# Substitutions in a nanobody against a fungal profilin

A tyrosine on the C-terminal helix of profilin from Eurotiomycetes offers a binder both an aromatic ring and a polar hydroxyl. It marks one side of the site addressed here by a 113-residue nanobody. All structures and binding effects below were inferred by computation, and none was observed in an experiment.

Target sequence: MKVIVDSFKPTSRDDEVKEVQSSGFFVGGEKYVTLKSDDSRLYGKKGKEGIVIVKTKKALLIAHYPETVQPGAATNTVETLGDYLSGLGY

Starting nanobody: QVQLQESGGGLVQPGGSLRLSCAASGTISDDDIMGWYRQAPGKERELVASIFTNGLTAYAESVEGRFTISRDNVKNTLYLQMNSLKPEDTAMYYCRDLNKNSWGQGTQVTVSS

Predicted structure:
């Protein structure tokens, strides 16, 4: 999880490459290739399936999406979950 | 209006498994977002897992790889398969229909040696 947690921290330089960008990351012993990351989300894939790691105030959430879900739709779905959780103080 | 009833809780040793069920007494729409939450004594309810109509599933990091959420639209039932249970998983588990903001009454899961 250190590599994943570090992916949500700003780099000290604009050209610094985070470890997840160069090496990917592991979830549950499975390796994922990084598609993109920002300060609250880390997107990866393993074969045709995707994963999104979501940082909230209270927790890290692990979202899995099948091949039939396009990355844009996965983003919208994760935002919808975030909206519902905000109503619970997450 | 939908009413949700959880079942399948119980006492289990660490490393054991349980399968929770959530039966609806109304219609769970194909569009409804369903989830499992849990609450340990003295703590706030926390998300355990959610399942979306598009096939996306989401898990709290603490249960990822051990728990599996699923739904059976024919039986109008939501499931949570819980494997490799730990004492930290001890809590009251609640089923929720996020779209209708409906909660069940809960089923107790106790993991103790």
């Amino acid at each position: 999880m250190k590599v994943i947690v570090d992916s949500f921290k700003p780099t000290s330089r604009d050209d610094e490459v985070k470890e997840v960008q160069s090496s990917g990351f592991f979830v549950g012993g499975e390796k994922y290739v990084t598609l993109k990351s920002d300060d609250s989300r880390l997107y990866g894939k393993k074969g045709k399936e995707g994963i999104v790691i979501v940082k909230t105030k209270k927790a890290l959430l692990i979202a899995h999406y099948p091949e039939t879900v396009q990355p844009g739709a996965a983003t919208n779905t994760v935002e919808t979950l975030g909206d519902y959780l905000s109503g619970l103080g997450y | 209006q939908v009413q949700l009833q959880e079942s399948g809780g119980g006492l289990v040793q660490p490393g054991g498994s349980l399968r929770l069920s959530c039966a609806a007494s109304g219609t769970i729409s194909d569009d409804d977002i369903m989830g499992w939450y849990r609450q340990a004594p003295g703590k706030e309810r926390e998300l355990v897992a959610s399942i979306f109509t598009n096939g996306l599933t989401a898990y709290a990091e603490s249960v990822e790889g051990r728990f599996t959420i699923s739904r059976d639209n024919v039986k109008n039932t939501l499931y949570l398969q819980m494997n490799s249970l730990k004492p930290e998983d001890t809590a009251m588990y609640y089923c929720r229909d996020l779209n209708k903001n409906s909660w069940g009454q809960g089923t107790q899961v106790t993991v103790s040696s």

Residues are numbered sequentially along each chain, without an antibody numbering scheme.

In the starting model, the nanobody's CDR2 lay between a profilin strand and the helix carrying T77, L81 and Y84. Binder residues T57, Y59 and E61 made backbone hydrogen bonds with target residues H64, I62 and L60, respectively. The binder's I33 and L98 met profilin's Y84, while framework residues covered the target's C-terminal end. Each round was built on, and compared with, the best design so far, called the baseline.

## Round 1: A58S

A58S, in CDR2, was predicted to be severely damaging. The alanine had rested against profilin's A63, and the serine variant could not be placed reliably on the target. Serine is only a little larger, so the likely cost was a hydroxyl in nonpolar surroundings. The starting design remained the baseline.

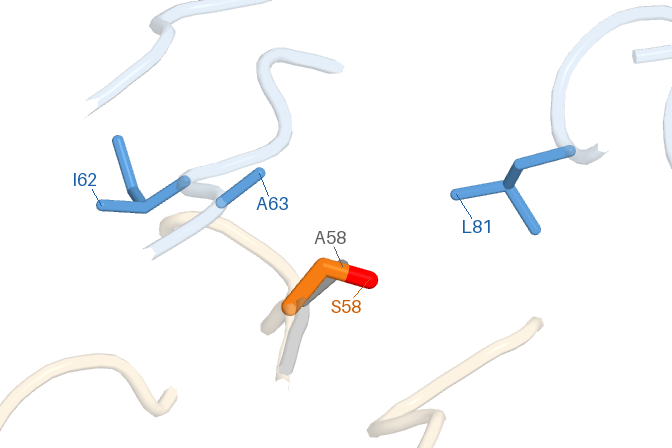
A58S laid onto the earlier pose near target I62, A63 and L81, with the old side chain gray, the new one orange and target residues blue. Dashes in these pictures mark polar contacts in a single prediction; the discussion ignores those that don't recur across predictions.

## Round 2: R96K

The CDR3 substitution R96K was predicted to be tolerated, with no clear gain, and was not kept. Arginine had only grazed the target's L88, whereas lysine lay against it, and binder E46 gained contact with target Y90. Both side chains are long and positively charged, which may explain why the exchange mattered little.

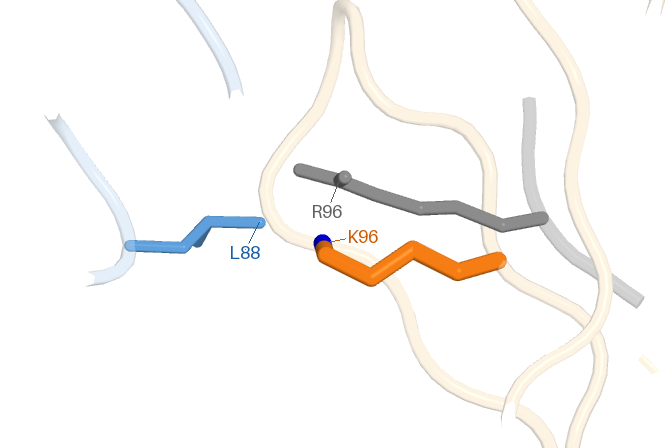
R96K beside the target's L88.

## Round 3: L98D

Prediction marked L98D, also in CDR3, as damaging, and it was dropped. Aspartate still touched profilin's Y84, as leucine had, although binder N54 lost contact with target V69. A carboxylate is costly to strip of water and probably made a poorer partner for an aromatic ring.

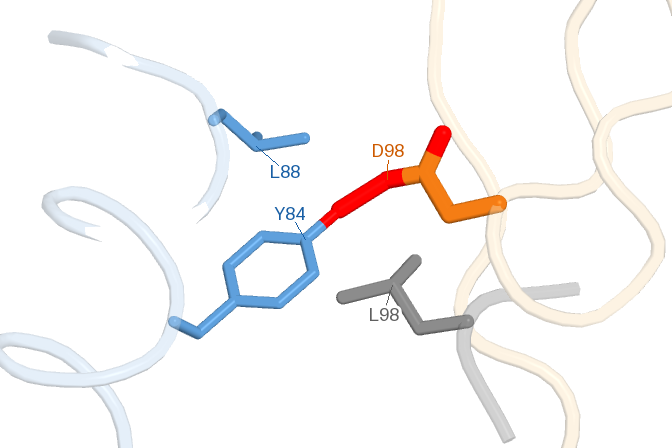
L98D with target residues Y84 and L88.

## Round 4: L56G

With L56G, in CDR2, the predicted effect was heavily damaging. Leucine had nestled among the target's A63, Y65, A74 and T77, bridging strand and helix. The glycine variant yielded no trustworthy complex, plausibly because it emptied this pocket and loosened the loop. The baseline stood.

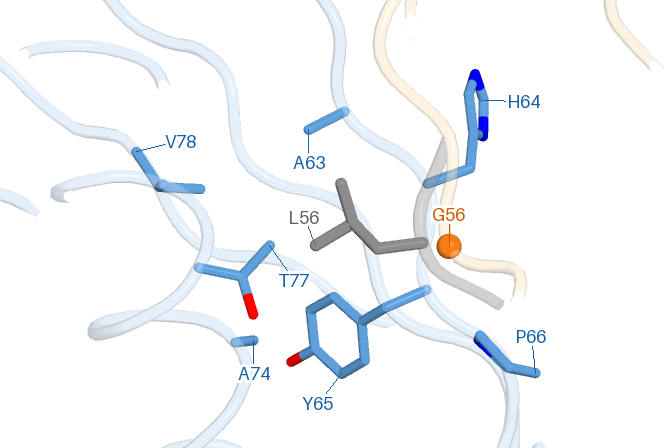
L56G laid onto the earlier pose, among target residues including A63, Y65, A74 and T77.

## Round 5: G55M+L56W+T57L

Together, the CDR2 substitutions G55M+L56W+T57L were predicted to be strongly damaging and were discarded. In the baseline, G55 had skirted profilin's H64 and P66, L56 had filled its pocket, and T57 had bonded to the backbone of target H64. No dependable pose emerged with the bulkier residues. Crowding was a reasonable suspect, but no single substitution could be blamed.

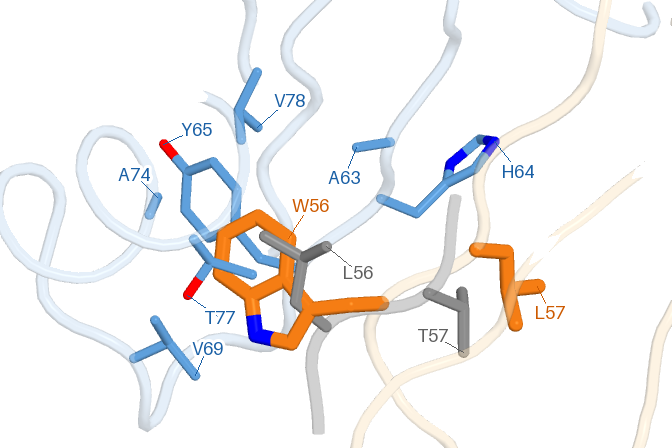
L56W and T57L near target residues including A63, H64, Y65 and T77.

## Round 6: L56I+A58V+L98Y

L56I+A58V+L98Y, spanning CDR2 and CDR3, was predicted to be highly advantageous and became the baseline. Isoleucine at 56 kept the target's Y65, A74 and T77, exchanging A63 for V69. Valine at 58 held target A63 and also reached L81. Tyrosine at 98 met both L81 and Y84 on the profilin helix. Elsewhere, binder R96 gained a hydrogen bond to the backbone of target Y84, while binder I33 drew away from that residue.

Fuller nonpolar coverage of the helix could account for the gain, and the β-branched isoleucine and valine also suit an extended backbone. The credit, however, belonged to the combination, since none of the three was tested alone.

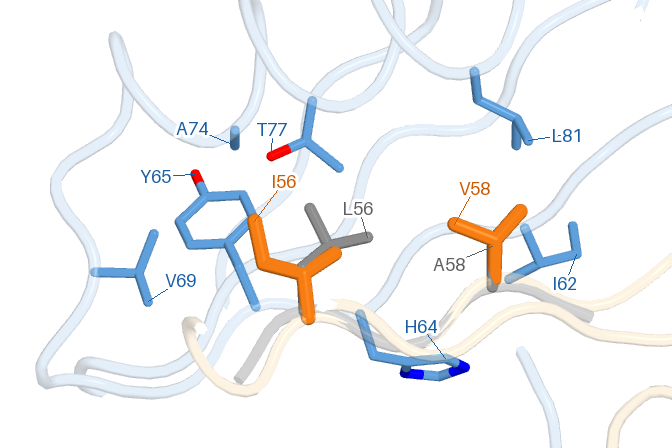
L56I and A58V with target residues including Y65, V69, A74, T77 and L81.

## Round 7: F52L

In CDR2, F52L was predicted to be damaging and was not retained. Leucine kept phenylalanine's contacts with target T77 and L81 and added V78. However, the hydrogen bonds from binder N54 to target T77 and from binder R96 to target Y84 disappeared. The flat ring may have seated the nanobody on the helix in a way that leucine could not.

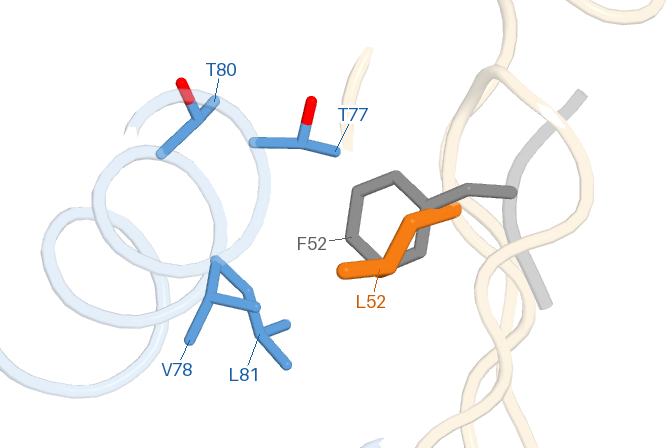
F52L against target residues T77, V78, T80 and L81.

## Round 8: N54G

The computed effect of N54G, another CDR2 substitution, was damaging, so the baseline stayed. Asparagine had hydrogen-bonded to profilin's T77, whereas glycine merely brushed its P66, T68 and V69. Binder I56 lost target A74, and binder R96 lost its bond to target Y84. New contacts from binder L47 and F52 to target L81 and T80, respectively, apparently did not make up for the missing polar anchor.

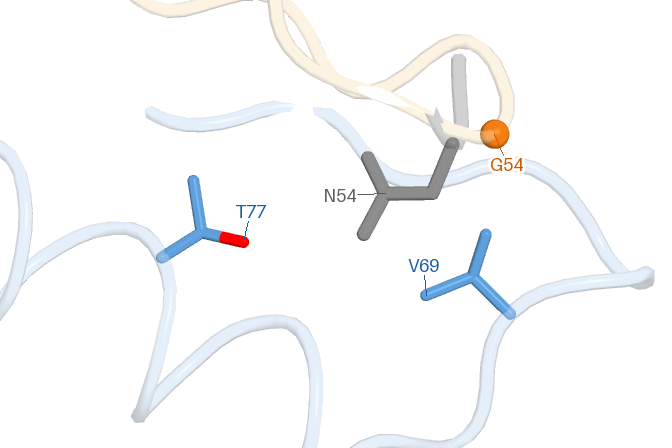
N54G near the target's V69 and T77.

## Round 9: I33P

I33P, in CDR1, was predicted to be advantageous and was carried into the baseline. Isoleucine had by then been only lightly touching target T80 and Y84, and proline made no persistent contact. Binder N99 gained a hydrogen bond to target Y84, while binder Y98 lost target L81. The benefit was presumably indirect, perhaps arising from proline's restriction of the loop backbone.

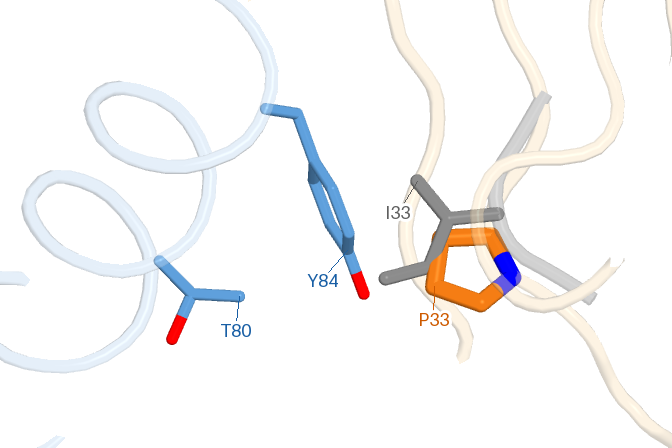
I33P near target residues T80 and Y84.

## Round 10: V58L

Enlarging a CDR2 side chain through V58L was predicted to be very damaging, and valine stayed. Leucine retained profilin's A63 and L81 and added its L61, while binder Y98 regained target L81. These extra contacts did not explain the loss. Taken with A58S, the result suggested a tight nonpolar space that accepted alanine or valine but was strained by leucine.

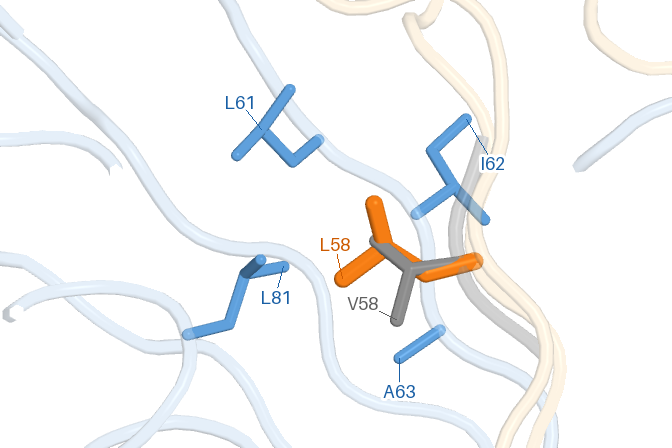
V58L among target residues L61, I62, A63 and L81.

## Round 11: Y98E

Y98E, in CDR3, was rejected after being predicted to be severely damaging. Tyrosine had lain against the target's Y84, which glutamate scarcely reached. Binder R96 lost its bond to that residue, although binder R45 gained a backbone hydrogen bond with target Y90. As with L98D, an acid seemed a poor replacement for a broad nonpolar surface.

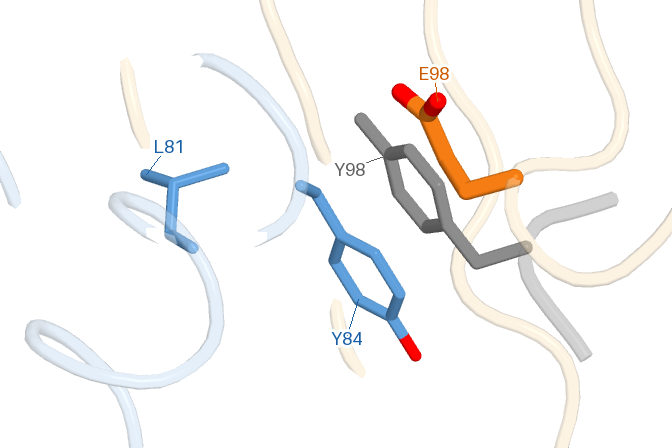
Y98E with the target's L81 and Y84.

## Round 12: N99A

The CDR3 substitution N99A was predicted to be tolerated, leaving the baseline as it was. Alanine gave up asparagine's hydrogen bond to profilin's Y84 and made no lasting contact of its own. An exposed bond competes with water and can be worth little. This one was therefore unlikely to explain the gain from I33P.

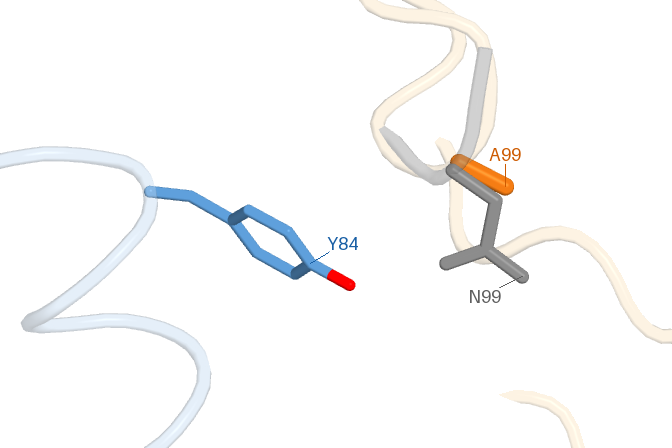
N99A beside target Y84.

## Round 13: G55I+I56S+N99V

For G55I+I56S+N99V, across CDR2 and CDR3, the prediction was strongly damaging, and nothing was kept. No reliable binding arrangement was found. The variant added bulk beside target H64 and P66, put a small polar residue in the pocket by target Y65 and A74, and removed the side chain bonded to target Y84. N99A had suggested that this bond was dispensable, so suspicion fell on the CDR2 pair, without separating them.

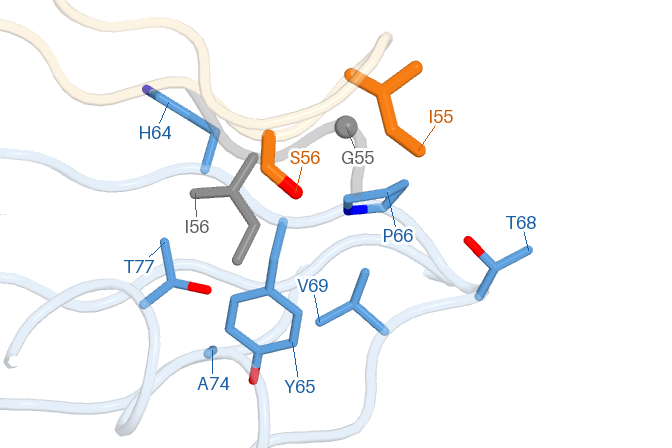
I56S and G55I laid onto the earlier pose, near target residues including H64, Y65, P66 and A74.

## Round 14: S50A

S50A, at the start of CDR2, was predicted to be damaging and was set aside. Serine and alanine both made only glancing contact with target L81, which binder Y98 touched again in the variant. The contacts offered no explanation, though the hydroxyl may have supported the nanobody's own structure.

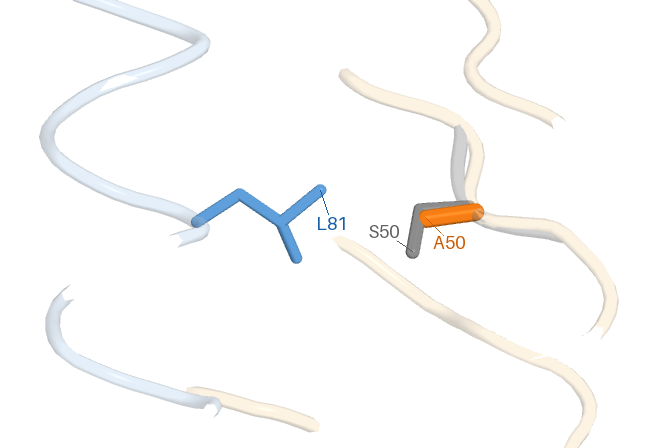
S50A near the target's L81.

## Round 15: F52L

Repeated on the baseline that now carried P33, F52L was again predicted to be damaging and was dropped. Leucine preserved the contacts with profilin's T77 and L81, and binder Y98 regained that L81, but binder N54 once more lost its bond to target T77. The recurrence suggested that the ring helped to position the neighboring asparagine.

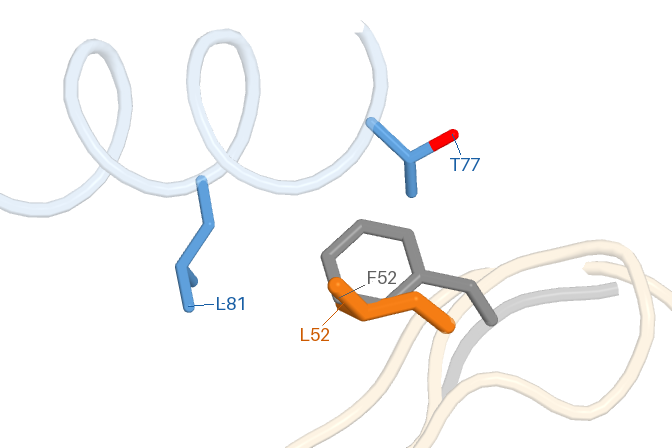
F52L with target residues T77 and L81.

## Round 16: F52V

A smaller residue at the same position, F52V, was predicted to be heavily damaging, and phenylalanine remained. Valine reached target T77 but not L81, although binder Y98 picked up the latter. The bond from binder N54 vanished again, and the framework suffered too: Y37 lost target L88, and L47 lost its backbone bond with target Y90. Across phenylalanine, leucine and valine, the modelled fit worsened as the side chain shrank.

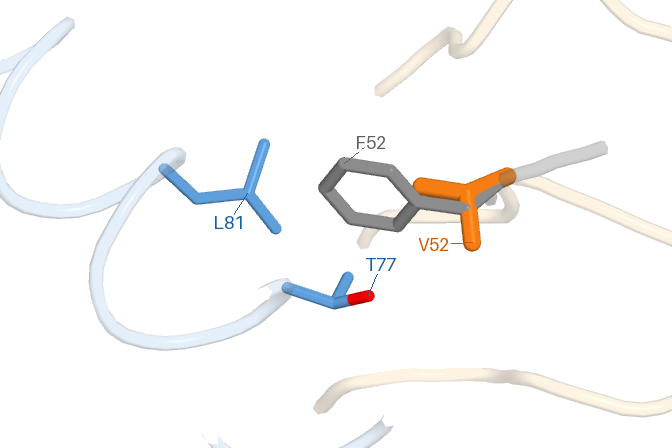
F52V with target residues T77 and L81.

## Round 17: I56V+Y59F+R96M

The combination I56V+Y59F+R96M was predicted to be very damaging and was not adopted. In CDR2, valine at 56 lost the target's A74, while phenylalanine at 59 preserved the backbone bond with target I62 and the contact with H64. In CDR3, methionine could not replace arginine's bond to target Y84. Binder Y37 shifted from target L88 to Y90, and binder L47 lost its bond with Y90. Binder E64 and Y98 gained packing against target H64 and L81, respectively. An underfilled pocket and lost hydrogen bonds were plausible causes, but their shares were unresolved.

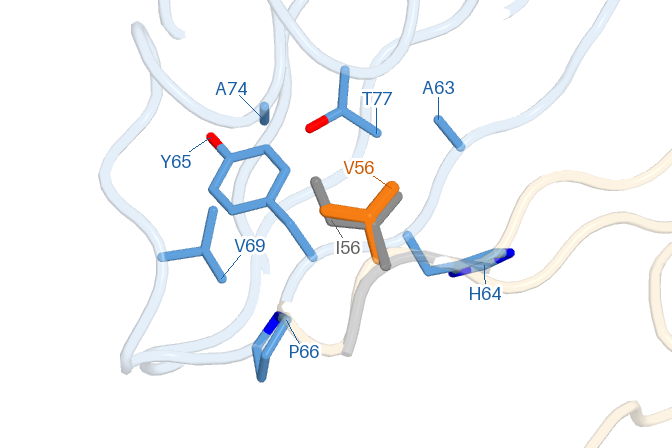
I56V among target residues including Y65, V69, A74 and T77.

## Round 18: Y59L

Y59L, in CDR2, was predicted to be tolerated but did not displace the baseline. Leucine lost tyrosine's contact with profilin's H64 yet kept the backbone bond with its I62, and binder L47 gained target L81. This position seemed to contribute mainly through its backbone, leaving some freedom in the side chain.

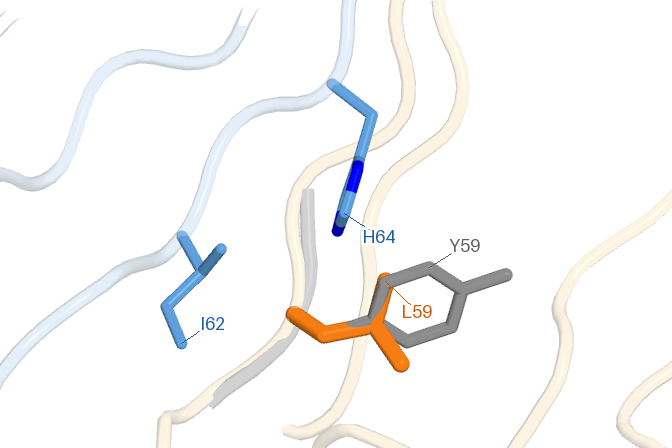
Y59L beside the target's I62 and H64.

## Round 19: V58K+Y59L+Y98D

V58K+Y59L+Y98D was predicted to be severely damaging and was discarded. The variant had no credible pose. It placed a long, charged lysine where valine had met target A63 and L81, and an acid where tyrosine had met target Y84. Because Y59L alone had been tolerated, the charged substitutions were the likelier causes, in keeping with earlier results at both positions.

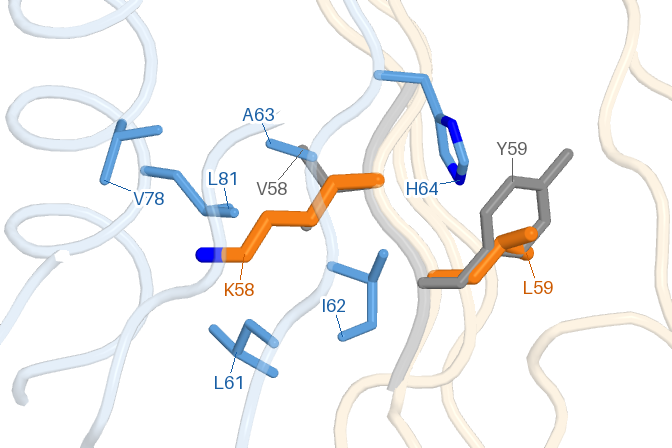
V58K and Y59L laid onto the earlier pose, near target residues including I62, A63, H64 and L81.

## The resulting design

The best design was the baseline set in round 9, carrying I33P+L56I+A58V+L98Y. It was predicted to be a large improvement over the starting nanobody, and its interface was modelled with confidence.

Final nanobody: QVQLQESGGGLVQPGGSLRLSCAASGTISDDDPMGWYRQAPGKERELVASIFTNGITVYAESVEGRFTISRDNVKNTLYLQMNSLKPEDTAMYYCRDYNKNSWGQGTQVTVSS

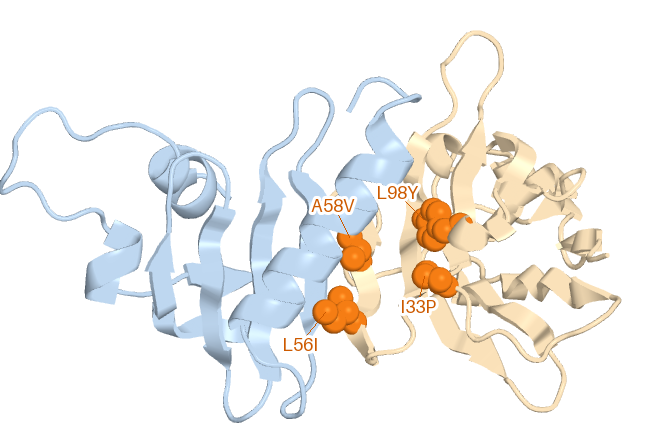
The whole final complex, with the target pale blue, the binder pale orange and the side chains that differ from the start as orange spheres.

## What this profilin wants from a binder

The predictions favor a binder that pairs its backbone with the profilin strand at L60, I62 and H64 while fitting nonpolar side chains against the adjacent helix. CDR2 carried much of this interface. It did best with an aromatic F52 over target T77 and L81, and N54 hydrogen-bonded to target T77. It also suited a medium aliphatic residue at 56, in the pocket by target Y65 and A74, and a compact nonpolar residue at 58, against target A63. Isoleucine and valine filled those places in the best design.

Around profilin's Y84, the predictions favor tyrosine or leucine at binder position 98 over an acid, with R96 available to bond to the target backbone. They also favor proline at binder position 33 and serine at 50, for reasons the contacts left unclear. In the framework, Y37 and L47 covered target L85 and its neighbors, and E44 formed a salt bridge with target K58, though none of these was varied. Binder positions 59 and 99 each accepted a smaller residue.

The predictions argue against shrinking binder residues 52, 54 or 56, putting a polar or larger side chain at 58, or placing an acid at 98. Added bulk at 55 also warrants caution, although it was only tried in combinations. Shape and chemistry appeared to matter more than the number of contacts.